# A nanobody against a Deferribacter thioesterase

A phenylalanine on a strand of the Deferribacter thioesterase marked this site, which extended across neighbouring strand residues and a helical surface of mixed hydrophobic and charged side chains. Every structure and binding verdict here came from computation rather than experiment.

Target sequence: MKVTVEVEVRYGDLDTYGHVNNVMFFRYFEVARTKAFKKDFLELMKDGVFILVVKAECEYKKPINFIDKVYVTMEVIDIGNTSFTISYTLHDNNGTIFAIGKTVMVTYDNKTNKPIKIPEKFLKIIKG

Starting nanobody: DVQLVESGGGLVQPGGSLRLSCAASGRTFRIYGTGWFRQAPGKAREFVVAIIDVDGTDDAVSLEGRFTISRDNAKNTVYLQINSLRPEDTAVYYCASPAAIYDPETNTATMGLYWGQGTLVTVSS

A model of the two together, with the target as the first chain:
Amino acid sequence: MKVTVEVEVRYGDLDTYGHVNNVMFFRYFEVARTKAFKKDFLELMKDGVFILVVKAECEYKKPINFIDKVYVTMEVIDIGNTSFTISYTLHDNNGTIFAIGKTVMVTYDNKTNKPIKIPEKFLKIIKG
Amino acid sequence: DVQLVESGGGLVQPGGSLRLSCAASGRTFRIYGTGWFRQAPGKAREFVVAIIDVDGTDDAVSLEGRFTISRDNAKNTVYLQINSLRPEDTAVYYCASPAAIYDPETNTATMGLYWGQGTLVTVSS
Repeated sequence: MKVTVEVEVRYGDLDTYGHVNNVMFFRYFEVARTKAFKKDFLELMKDGVFILVVKAECEYKKPINFIDKVYVTMEVIDIGNTSFTISYTLHDNNGTIFAIGKTVMVTYDNKTNKPIKIPEKFLKIIKG
Repeated sequence: DVQLVESGGGLVQPGGSLRLSCAASGRTFRIYGTGWFRQAPGKAREFVVAIIDVDGTDDAVSLEGRFTISRDNAKNTVYLQINSLRPEDTAVYYCASPAAIYDPETNTATMGLYWGQGTLVTVSS
């Protein structure tokens, strides 16, 4: 599965130098995956299942300025039994790469308070 | 740290209505998704309704049509409207939301699941 979404840089995202604050890159990853999986996340919550991040990392390549157009290309690169890994590239769709990131996600059942096997319906979506 | 606080519970008669609130506080961040769950005495916690708003367009799913959900981003609050209340709706109602925690020392982030303490709804006679 590979998807590209646009994310909005907001004035409040900036540090005192006028660059997007480093913590906001993780928020841009979250915005992108939520846009991509919005309806799937709702159906999982109906079953008491949440998608949680157990690890995230980011390699910063170039600062993002307020006027930059920012896209996130995300790809599911690894699928385990109860977990999956998403790779992210923040770019301007014009040859500039701002950052590369990864998140390790788990499917978490609120009834048992532990990770569960990825539900089959969702597994088909992330494999697609 | 993120805190969720439910309010609006109380004693109501069958056929009545209540509006429950889930207010988030702590670090300034936007909650993209919130679920409401309930637990009656001696029963497992069950899903009631959920909402996601990430692009200014709300999507929601509910257990049944008499449960509706809305949000007020300015107050960082999500509302559950319960109509046509029945005695079987008697339960403690909880809101839950995933929220990110950033560690600047390791330059890493995780996402935990946060729950409110609950608000009691009692439907009598």

Numbering runs sequentially along each chain, without an antibody scheme. All mutations were in the nanobody, and each mutant was compared with the parent sequence, the best design up to that point.

## Lys32, Ile57 and Phe102

With lysine in place of Tyr32, isoleucine in place of Thr57 and phenylalanine in place of Tyr102, the modelled mutant seemed to bind far less strongly than the parent sequence. The original residues, one per CDR, had contacted the target's helical surface from Val23 to Lys38. The mutant could not be placed reliably, so its contacts offered no explanation.

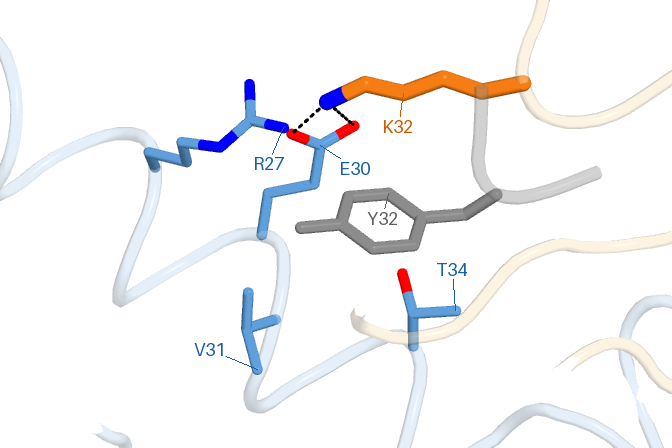
Lysine (orange) in place of Tyr32 (gray), with target Arg27, Glu30, Val31 and Thr34 in blue. The close-ups each come from a single predicted structure, whose polar contacts are dashed; the text follows the consensus of the predictions, so the two can differ.

## Phe32

Assessed alone, phenylalanine in place of Tyr32 badly underperformed the parent sequence in the prediction. The tyrosine had hydrogen-bonded to target Arg27 and rested against Glu30 and Val31, whereas phenylalanine only grazed Glu30 and Thr34. The hydroxyl probably helped hold this starting arrangement.

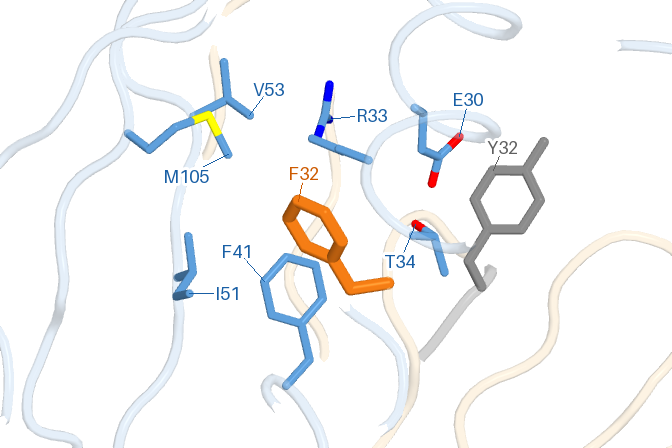
Phenylalanine in place of Tyr32 near target Glu30, Arg33 and Thr34, with the old binder superimposed on the new pose.

## Asn57, Asp112 and Ile113

Asparagine in place of Thr57, aspartate in place of Gly112 and isoleucine in place of Leu113 were expected to weaken binding. The contacts did not show why: position 57 kept its backbone hydrogen bond to target Lys38, and Ile113 in CDR3 still met target Phe50, Leu52 and Tyr108. A carboxylate beside target Leu52 may have been costly.

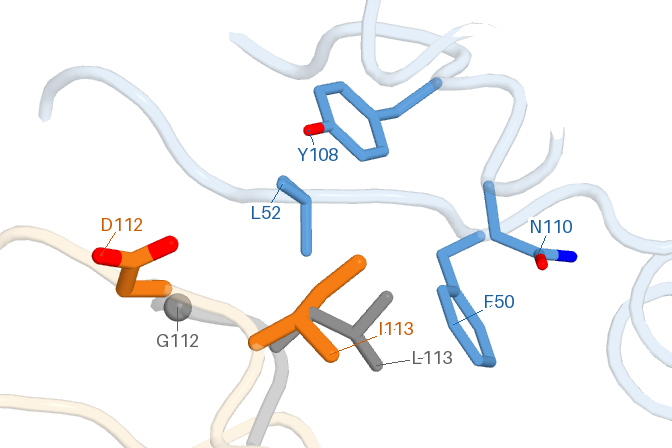
Isoleucine in place of Leu113 and aspartate in place of Gly112, with target Phe50, Leu52 and Tyr108.

## Ser30, Val58 and Val98

With serine in place of Arg30, valine in place of Asp58 and valine in place of Pro98, predicted binding was better than that of the parent sequence. In CDR1, Arg30 had sat near the target's Arg10, whereas serine hydrogen-bonded to target Glu30. Val98 kept proline's contact with target Phe50, and position 58 had no stable partner before or after. Relief of charge repulsion was a plausible cause, though it was not isolated. All three mutations were carried forward.

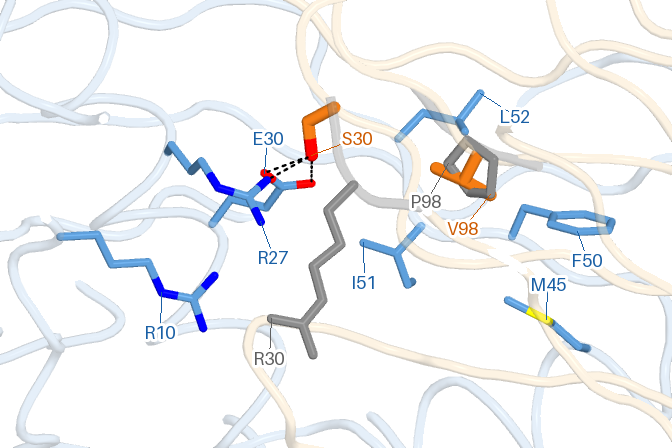
Valine in place of Pro98 and serine in place of Arg30, with target Arg10, Glu30 and Phe50.

## Glu111

The mutant with glutamate in place of Met111 seemed, as modelled, to bind more strongly than the parent sequence. This CDR3 position already paired backbone to backbone with target Val53. Glutamate kept that pairing, added another hydrogen bond to the same backbone and formed a salt bridge with target Arg33, apparently outweighing the nearby negative charge of target Glu30. Binder Tyr32 also gained a hydrogen bond to the backbone of target Ile51. Glu111 was kept.

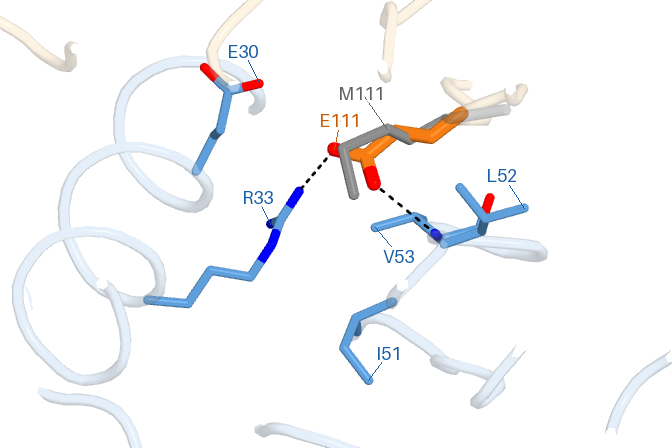
Glutamate in place of Met111, with target Glu30, Arg33, Leu52 and Val53.

## Asp113

With aspartate in place of Leu113, the binder was computed to underperform the parent sequence. Leucine had covered target Phe50, Leu52 and Tyr108, but aspartate reached only Phe50. A short, charged side chain presumably gave up water there without recovering the hydrophobic packing.

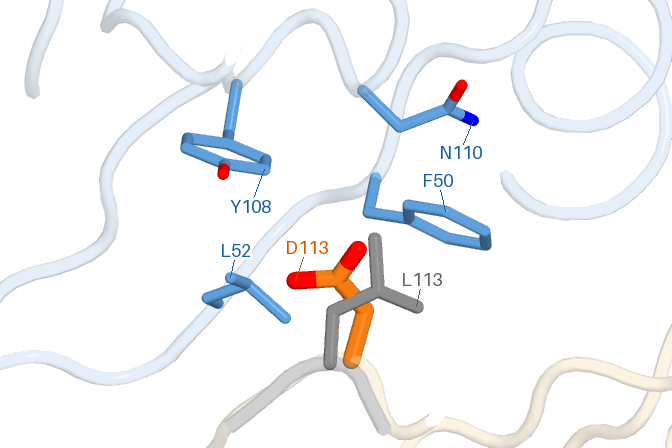
Aspartate in place of Leu113, with target Phe50, Leu52 and Tyr108.

## Val30, Asn59 and Asn102

Valine in place of Ser30 and asparagine in place of both Asp59 and Tyr102 were expected to weaken binding. Val30 traded the hydrogen bond to target Glu30 for packing against Arg27 and Glu30. Asn59 hydrogen-bonded to target Lys38 but left Leu42, and Asn102 lost target Phe26. Binder Phe29 also came away from that helix, leaving the blame hard to assign.

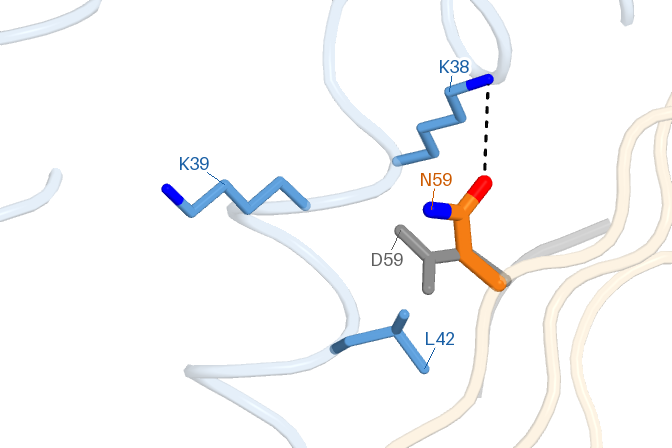
Asparagine in place of Asp59, with target Lys38, Lys39 and Leu42.

## Ala33, Leu52 and Val110

With alanine in place of Gly33, leucine in place of Ile52 and valine in place of Thr110, computed binding was on par with that of the parent sequence. Ala33 and Val110 firmed up glancing contacts with target Met45 and Val54, respectively, while the new CDR2 leucine exchanged target Phe41 for Thr34. Gains and losses may have cancelled, and the mutations were not kept.

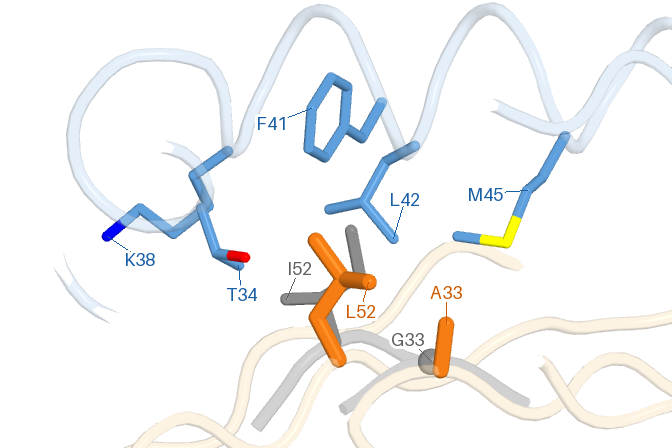
Leucine in place of Ile52 and alanine in place of Gly33, with target Thr34, Phe41 and Met45.

## Ala33, Ser34 and Val109

With alanine in place of Gly33, serine in place of Thr34 and valine in place of Ala109, the mutant appeared in the prediction to bind more strongly than the parent sequence. Ala33 again met target Met45, and position 34 still made no lasting contact. Val109 stayed on target Phe26, while binder Thr108 gained a hydrogen bond to the backbone of target Ala56 and binder Thr110 settled against target Val54. The larger valine may have seated CDR3 better, but it was never tested alone. This mutant became the parent sequence.

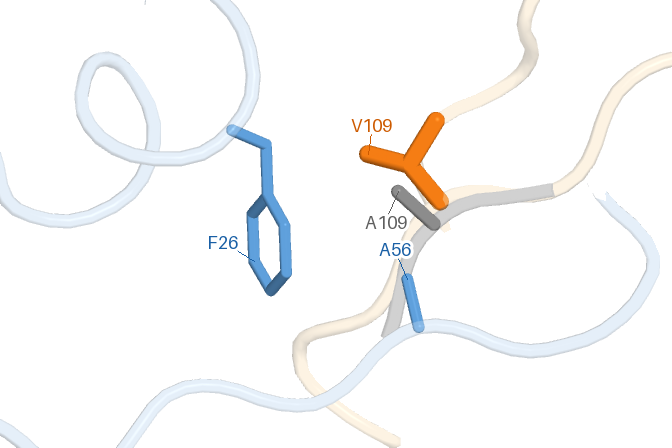
Valine in place of Ala109, with target Phe26 and Ala56.

## Tyr56

Given tyrosine in place of Gly56, the modelled binder underperformed the parent sequence. Glycine had lacked a steady partner, and the ring reached target Lys38, Lys39 and Leu42. However, binder Val54 lost target Val31 and Thr34, and binder Asp55 lost its salt bridge to target Arg27. Accommodating the ring probably displaced CDR2.

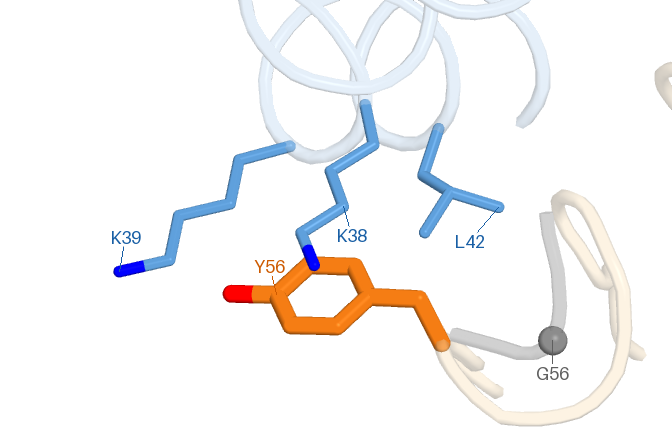
Tyrosine in place of Gly56 near target Lys38, Lys39 and Leu42, with the old binder superimposed on the new pose.

## Trp102

Tryptophan in place of Tyr102 was expected to leave binding about as it was. Either ring lay against target Val23, so the larger one found no new partner. Tyrosine stayed.

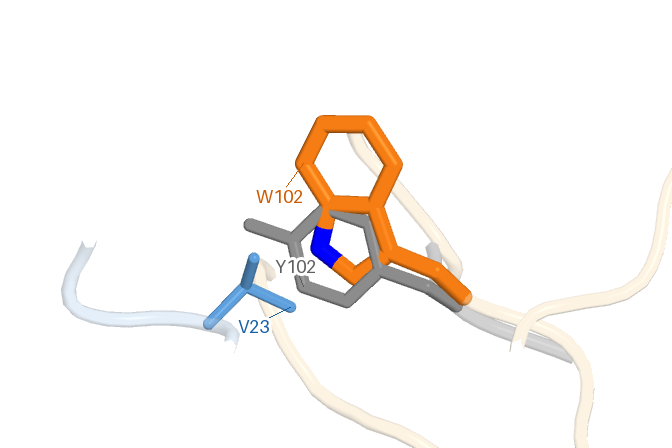
Tryptophan in place of Tyr102, with target Val23.

## Leu52, Gly55 and Thr58

With leucine in place of Ile52, glycine in place of Asp55 and threonine in place of Val58, predicted binding was worse than that of the parent sequence. Glycine gave up salt bridges to target Arg10 and Arg27, leucine exchanged target Phe41 for Met45, and position 58 remained without a steady contact. Since the leucine had been tolerated earlier, losing the acid was the likelier cause.

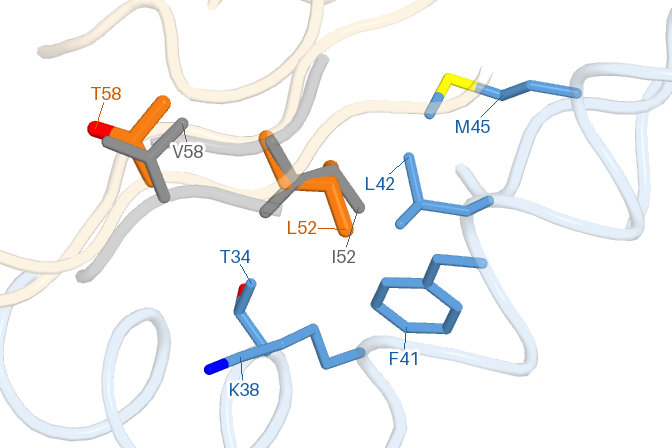
Leucine in place of Ile52 and threonine in place of Val58, with target Lys38, Phe41, Leu42 and Met45.

## Ile32, Asp56 and Arg59

With isoleucine in place of Tyr32, aspartate in place of Gly56 and arginine in place of Asp59, the modelled mutant seemed to bind about as strongly as the parent sequence. Ile32 met target Glu30 instead of Phe41 and Ile51, and Asp56 found no stable partner. Arg59 kept target Lys38 and Leu42 and added Lys39, where like charge perhaps offset the extra packing. None was adopted.

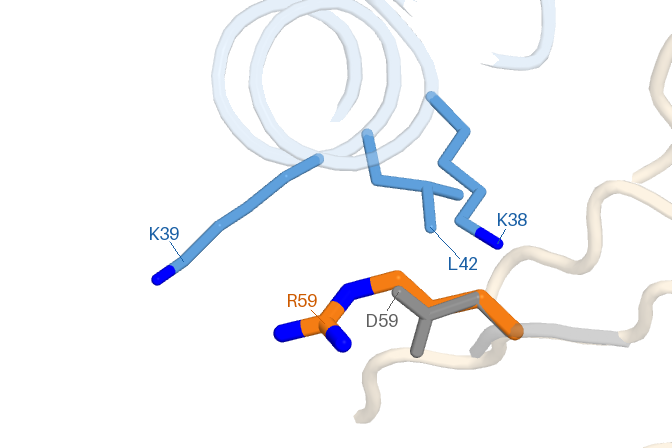
Arginine in place of Asp59, with target Lys38, Lys39 and Leu42.

## Gly29, Gly32 and Tyr110

With glycine in place of both Phe29 and Tyr32, and tyrosine in place of Thr110, the binder was predicted to perform like the parent sequence. The glycines abandoned target Val23, Phe26, Arg27, Phe41 and Ile51, and Tyr110 only brushed target Val53 and Val54. New CDR2 contacts with target Arg10, Glu30 and Thr34 may have compensated, though they hardly explained such tolerance. The parent sequence stood.

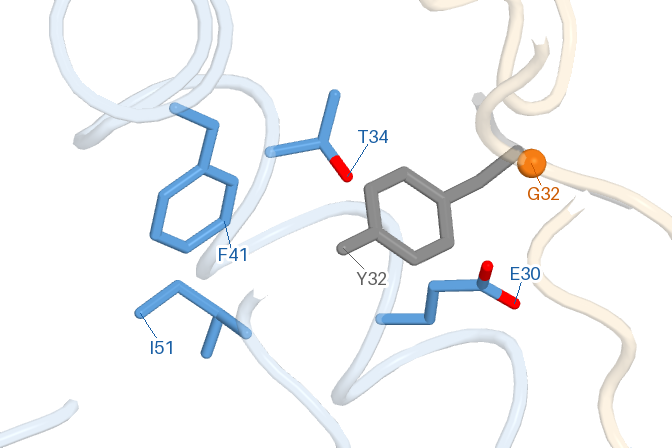
Glycine in place of Tyr32, with target Glu30, Thr34, Phe41 and Ile51.

## Glu55

Glutamate in place of Asp55 was expected to leave binding essentially unchanged. The longer acid exchanged salt bridges with target Arg10 and Arg27 for one with Lys35, leaned on Val31 and remained near Glu8. Either basic partner apparently served, and aspartate was retained.

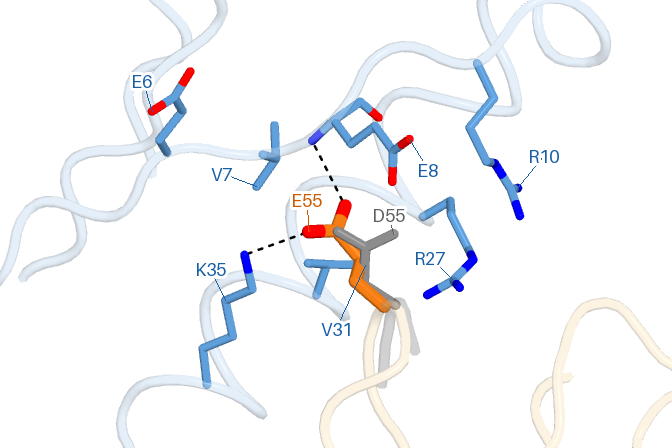
Glutamate in place of Asp55, with target Glu8, Arg10, Arg27, Val31 and Lys35.

## The resulting design and the target's preferences

The best design carried Ser30, Ala33, Ser34, Val58, Val98, Val109 and Glu111. It was predicted to bind far better than the starting nanobody, with a confidently modelled interface.

Final sequence: DVQLVESGGGLVQPGGSLRLSCAASGRTFSIYASGWFRQAPGKAREFVVAIIDVDGTVDAVSLEGRFTISRDNAKNTVYLQINSLRPEDTAVYYCASVAAIYDPETNTVTEGLYWGQGTLVTVSS

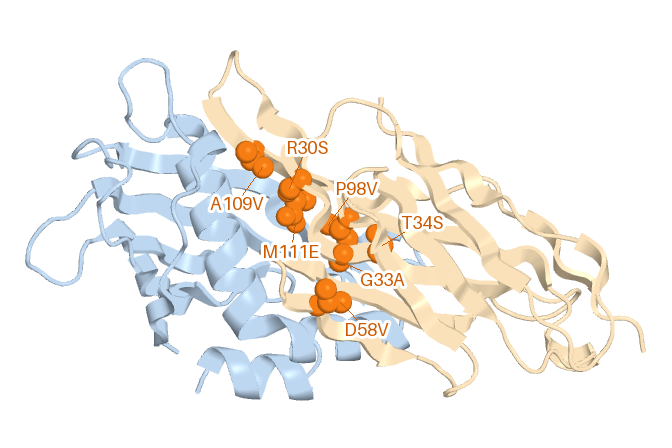
The final complex, with the target pale blue, the binder pale orange and side chains that differ from the start as orange spheres.

The predictions favored a CDR3 laid along the target's strand, with Glu111 bonding to the backbone of target Val53 and pairing with target Arg33. This was the only gain traced to a single mutation. Around it they favored aliphatic side chains: Leu113 and Val98 on the patch around target Phe50 and Leu52, and Val109 on target Phe26.

On the helical surface, the preferred design placed small, polar Ser30 by target Glu30, Ala33 on target Met45, Ile52 against target Phe41 and Leu42, and an acid at position 55 near basic target residues. These preferences rested mostly on combined mutations. Binder Tyr32 depended on context, mattering greatly at first but proving replaceable in later combinations.

The predictions argued against aspartate at binder position 113, a bulky ring at 56 and, less certainly, a positive charge at 30 or removal of the acid at 55.